Sequence changes in a nanobody designed against a Pseudomonas acyl carrier protein

Target, acyl carrier protein from Pseudomonas: MRSRLYIAFQLQWILASFLEQSLHRIQPNVTLDELGADSFDVVELQAIVEETFSISIPRQIRTYTTFADLVELVCSLLPPR

Starting nanobody, numbered sequentially along the chain: QVQLVESGGGLVQPGGSLRLSCVASGFTSTSYFSNWFRQAPGKEREFVAGVTSSGSRTYYADSVKGRFTVSRDDAKNTVYLQMNSLKPEDTGVYYCKRFDIVRIELLWGQGTQVTVSS

Co-folded model of the target and the binder:
Amino acid sequence: MRSRLYIAFQLQWILASFLEQSLHRIQPNVTLDELGADSFDVVELQAIVEETFSISIPRQIRTYTTFADLVELVCSLLPPR
Amino acid sequence: QVQLVESGGGLVQPGGSLRLSCVASGFTSTSYFSNWFRQAPGKEREFVAGVTSSGSRTYYADSVKGRFTVSRDDAKNTVYLQMNSLKPEDTGVYYCKRFDIVRIELLWGQGTQVTVSS
């Protein structure tokens, strides 16, 4: 079972590496476009997250999606114990 | 250290075809997403095509859809971009990018020039 903290840490690393940002830029209220993501980046990021966590995200994430939104989304889609 | 090397660029007439290759050297896994980008002189780098780690999904910029096909050959550590019906607007330096989802690592190649001209 993956804790919320572990999921948040994984997502933080994915965002930082994929968008070429330092980890400290990945704060709860930061949006993906503030991290440099354009509309295509969010499409690819969604596919990366889906494969990383073996989940299916039901709707397209947006450039204005925050890091906290993404953490909540992924946590809500992971199977219970 | 893993490096990405693009090849297959060149000069071609409008309507022609080229096949680009992106070869990874060094240790790598098959758990990566791969994209092609291009950059024309004086313009920003733009997305061209991408393929997921399983290869089950491919996606394309509207400007190339139906003309370009991205594919991967994991045995050769290679991703291809088949470019058909080339137009002068396709001219630019083509870069491959990989995102390894296990190592959480982004890699860029150095680019290969494609010129579509009479």

All structures and binding effects described here came from computation, not measurement.

The first round introduced F99L+E105D+L106D into CDR3, and the predicted result was a large regression from the starting design, which remained the incumbent. Binder F99 had lain against target I14, S17, F18 and I48, a mostly nonpolar helical surface, while L106 had rested on target E20 and E105 had grazed S17. The variant could not be placed reliably. Leucine may have covered less of that surface, and aspartate at 106 may have been repelled by E20.

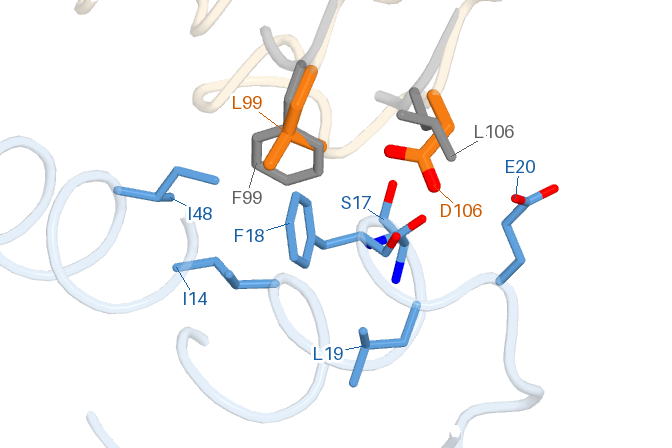
F99L and L106D overlaid on the earlier pose near target F18, E20 and I48, with old side chains gray, new ones orange and target residues blue. Here and below, any dashes link polar atoms that lie close in one sampled model; the text follows the consensus of the predictions, so the two can differ.

One would expect the S54G+L106I variant of the second round to bind more weakly than the incumbent, and it was dropped. S54, in CDR2, had only brushed target E51. With no dependable pose, the contacts offered no explanation, although glycine can loosen a loop and isoleucine, which branches nearer the backbone, might fit differently against target E20.

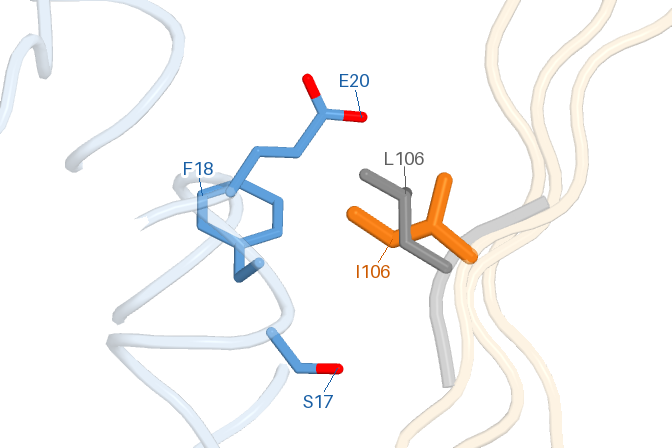
L106I beside target S17, F18 and E20.

In the third round, T30S+T52Y+K97R raised the computed affinity greatly and became the incumbent. In CDR3, K97 had scarcely reached target F18 and E44, whereas the longer arginine lay against F18 and formed a salt bridge with E44. In CDR2, a marginal contact from T52 to target E51 gave way to tyrosine packing on A47. CDR1 position 30 made no lasting contact in either form. Binder Y59 also gained a hydrogen bond to E44, while binder R57 lost its salt bridge to target E50. Both larger side chains plausibly contributed, but neither was tested alone.

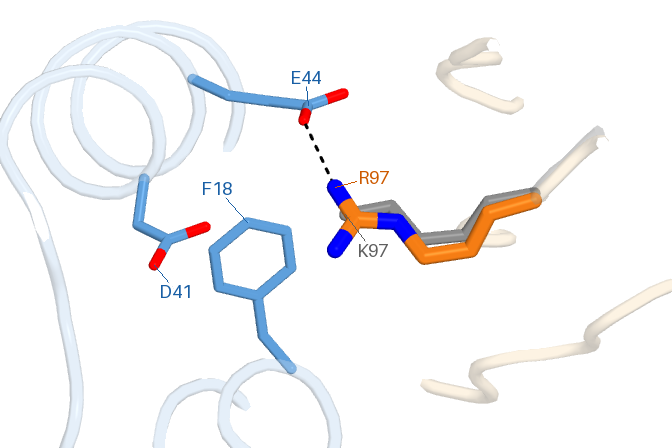
K97R with target F18, D41 and E44.

The fourth round, S34D+Y52S+Y59R, was predicted to be a severe regression and was discarded. Serine at 52 gave up the packing on target A47. Arginine at CDR2 position 59 leaned on target V43 instead of packing against and hydrogen-bonding to E44, and aspartate at CDR1 position 34 lost serine's faint contact with E44. The pose shifted, separating binder F33 from E44 and binder S53 from target E51. Removing two tyrosines probably left this helix poorly covered.

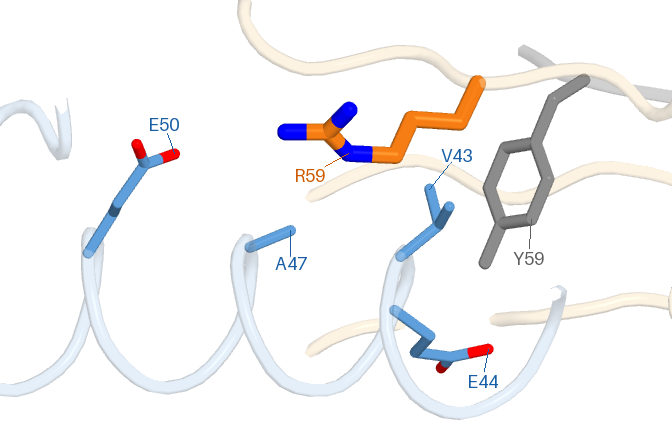
Y59R near target V43, E44, A47 and E50.

The S34P+Y59Q variant of round five was expected to bind more tightly and replaced the incumbent. Q59 also relinquished target E44, but it packed on F40 and V43 and hydrogen-bonded to the F40 backbone, an interaction well suited to its amide. Binder Y52 now reached E44, R57 recovered its bridge to target E50, and I101 met target T52. P34 made no steady contact, so any contribution was presumably through the shape of CDR1.

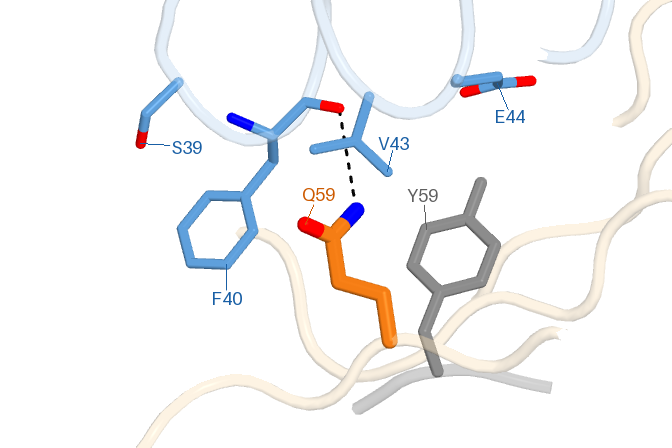
Y59Q alongside target S39, F40, V43 and E44.

In round six, N35F+F99Q sharply lowered the predicted affinity and was rejected. No trustworthy complex emerged. Glutamine put a polar group where binder F99 had covered target S17, F18 and I48, and phenylalanine added bulk where N35, in CDR1, had just touched target E44. Either could have upset the fit.

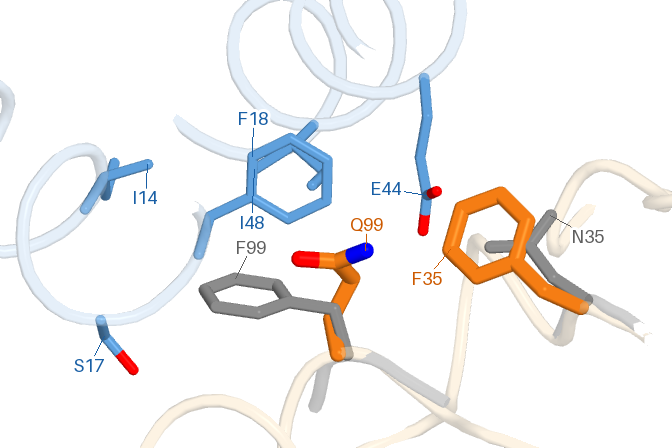
F99Q and N35F overlaid on the earlier pose near target F18, E44 and I48.

Round seven, R97K+F99A, registered as a major computed regression, again without a settled pose, and was not kept. Lysine retained the charge that had paired with target E44, but had made only marginal contact in the starting design. Alanine removed the ring at binder position 99, probably leaving target F18 and I48 uncovered.

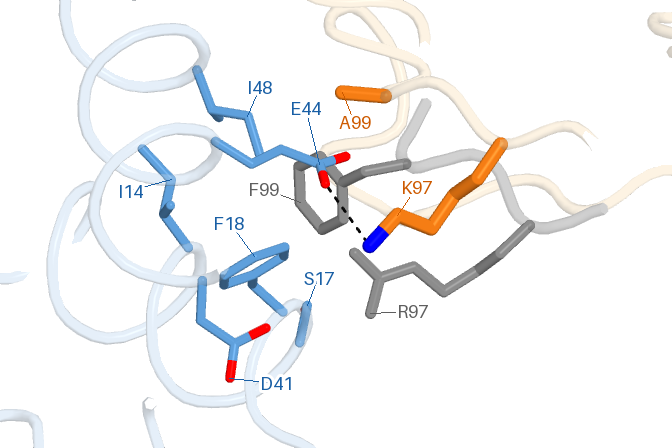
F99A and R97K with target F18, E44 and I48.

One would expect N35H+Y52H+L106V, from round eight, to bind far more weakly, so the incumbent stood. The variant's position on the target was unresolved. Histidine offered a smaller ring than binder Y52 had presented to target E44 and A47, valine shortened the side chain resting on target E20, and H35 enlarged a residue at the edge of E44. Their separate costs were unknown.

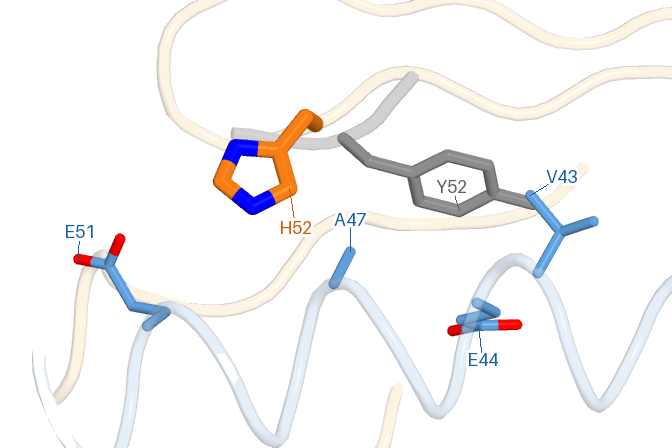
Y52H overlaid on the earlier pose by target V43, E44, A47 and E51.

In round nine, Y52L+L106S cut the modelled affinity steeply and was set aside, with no credible binding geometry. Leucine kept binder position 52 hydrophobic but lacked the flat face that had spanned target E44 and A47. Serine offered little carbon surface to replace the packing of L106 on target E20.

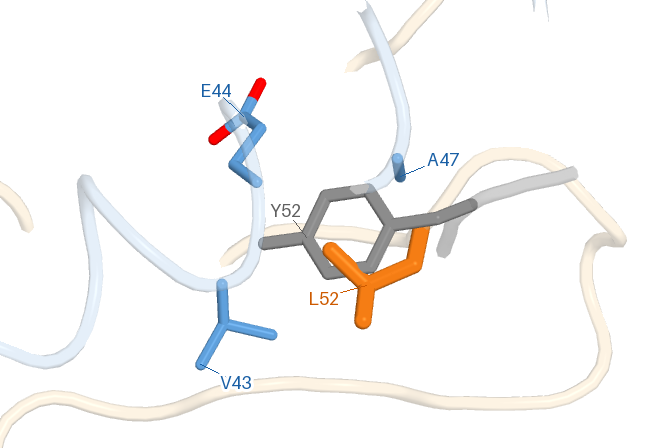
Y52L next to target V43, E44 and A47.

The tenth round, F33E+R57Y+L106E, was a large predicted step back and was abandoned. Although no pose was secure, the chemistry suggested reasons. Glutamate replaced a CDR1 ring that had lain on nonpolar target A47 and I48, a second glutamate was introduced beside target E20, and tyrosine could not reproduce the salt bridge from CDR2 position 57 to target E50.

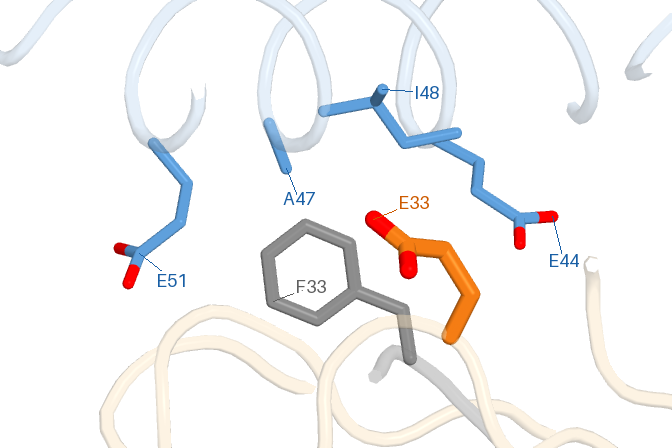
F33E overlaid on the earlier pose among target E44, A47, I48 and E51.

The Y52R+L106V variant of round eleven was expected to bind much less tightly and went no further. Arginine might seem a natural partner for target E44, yet the variant found no convincing pose. Binder Y52 may have mattered for its packing on E44 and A47, which charge alone would not replace, though the shortened contact from position 106 to target E20 was an equally possible cause.

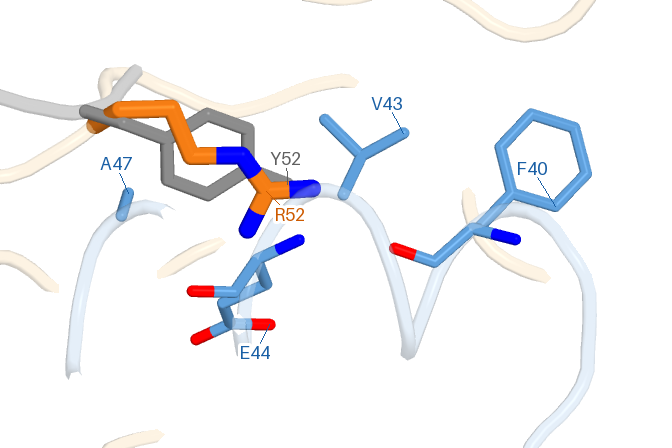
Y52R overlaid on the earlier pose near target F40, V43, E44 and A47.

In round twelve, Q59F+F99H markedly reduced the computed affinity, and the incumbent was retained. The binding mode became uncertain. Phenylalanine at binder position 59 could not hydrogen-bond to the target F40 backbone, and histidine at 99, although aromatic, was probably too small or polar for target F18 and I48.

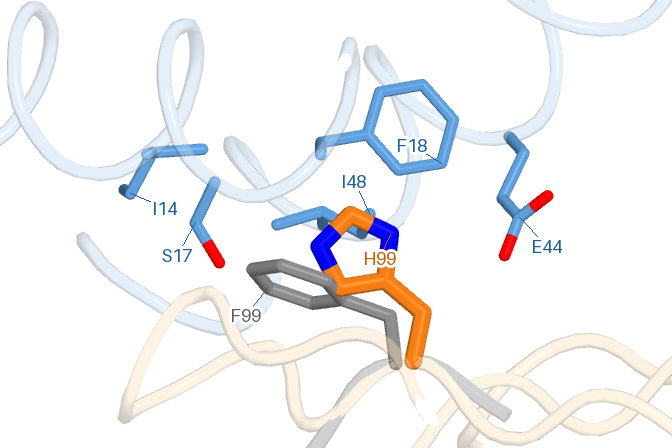
F99H overlaid on the earlier pose near target I14, S17, F18 and I48.

Round thirteen, R57E+I104E, brought another large predicted regression and was rejected, its pose undetermined. Reversing the charge at binder position 57 presumably turned attraction to target E50 into repulsion. In CDR3, I104 had packed on target W13 and I14 while its backbone hydrogen-bonded to S17, and a carboxylate was an unlikely match for those hydrophobic neighbours.

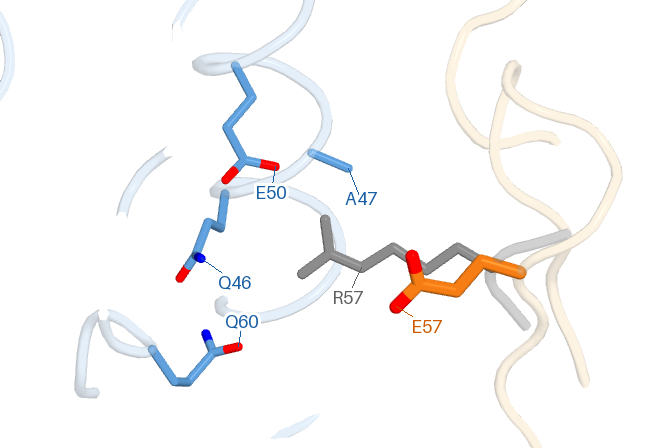
R57E overlaid on the earlier pose by target Q46, A47, E50 and Q60.

One would expect the F33L+F99M variant of round fourteen to bind more weakly, and it was not adopted, although it kept a defined pose. Binder L33 packed on target A47 and I48 as phenylalanine had. M99 still reached target F18 and I48 but no longer S17, suggesting that a flexible hydrophobic chain only partly substituted for the ring.

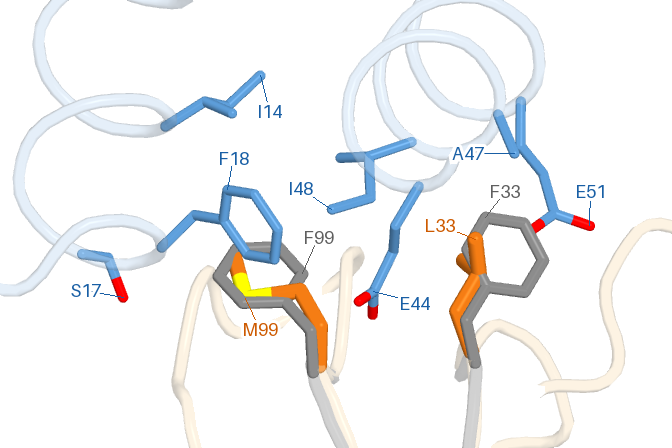
F99M and F33L with target S17, F18, A47 and I48.

In round fifteen, Q59M+R97F lowered the predicted affinity substantially and was discarded. Methionine lacked the amide that had bonded to the target F40 backbone, and phenylalanine could not form the salt bridge to target E44. No reliable pose remained, consistent with the loss of a polar anchor.

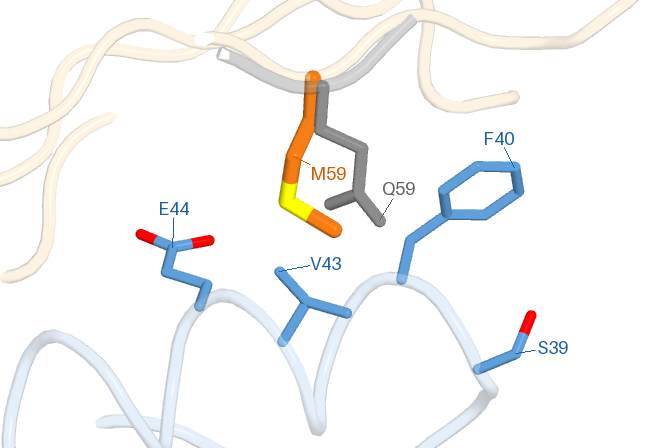
Q59M overlaid on the earlier pose beside target S39, F40, V43 and E44.

Round sixteen, F33V+I104L, was a predicted improvement and became the incumbent. Valine withdrew from target A47 and I48, but the neighbouring binder Y32 came in to pack on E44 and A47 and hydrogen-bond to E44. The smaller residue may have made room for this tyrosine. L104 kept the contact with target W13 and the backbone bond to S17, while leaving I14. The R57 salt bridge and the hydrogen bond from Q59 both disappeared, so neither was indispensable in this arrangement.

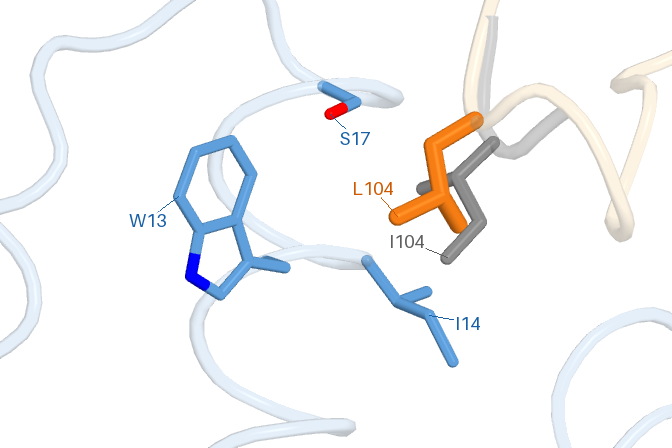
I104L against target W13, I14 and S17.

This design was the best overall. It carried T30S+F33V+S34P+T52Y+Y59Q+K97R+I104L, had a confidently modelled interface, and was predicted to bind far better than the start.

Final nanobody: QVQLVESGGGLVQPGGSLRLSCVASGFTSSSYVPNWFRQAPGKEREFVAGVYSSGSRTQYADSVKGRFTVSRDDAKNTVYLQMNSLKPEDTGVYYCRRFDIVRLELLWGQGTQVTVSS

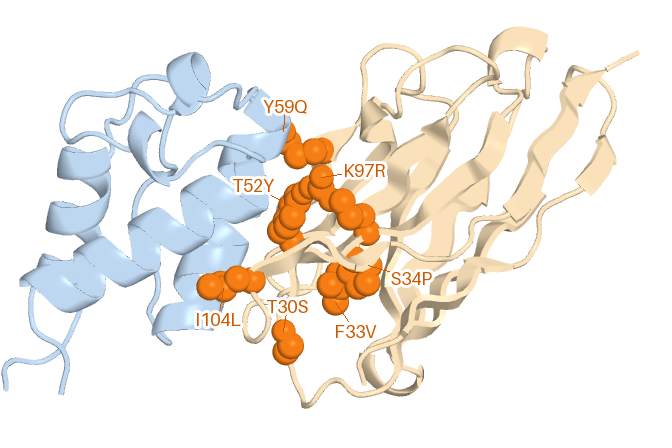
The final complex, with the target pale blue, the binder pale orange and side chains differing from the start as orange spheres.

Taken together, the predictions favored hydrophobic coverage of the target's helices combined with polar partners for E44. That glutamate received a salt bridge from binder R97 and hydrogen bonds from Y32 and N35. Around it, Y32 covered target A47 and I48, Y52 covered V43 and A47, and Q59 and framework F47 met F40. CDR3 was best served by phenylalanine at 99 against target S17, F18 and I48, a branched hydrophobic residue at 104 against W13, and leucine at 106 against F18 and E20. Binder S30 and I101 engaged target E51 by hydrogen bonding and packing, respectively.

The predictions disfavored acidic substitutions near the target's glutamates or nonpolar patches, and every variant that replaced binder Y52, R97, F99 or L106 fared worse. Because mutations always came in combination, these preferences remained inferences from recurring patterns.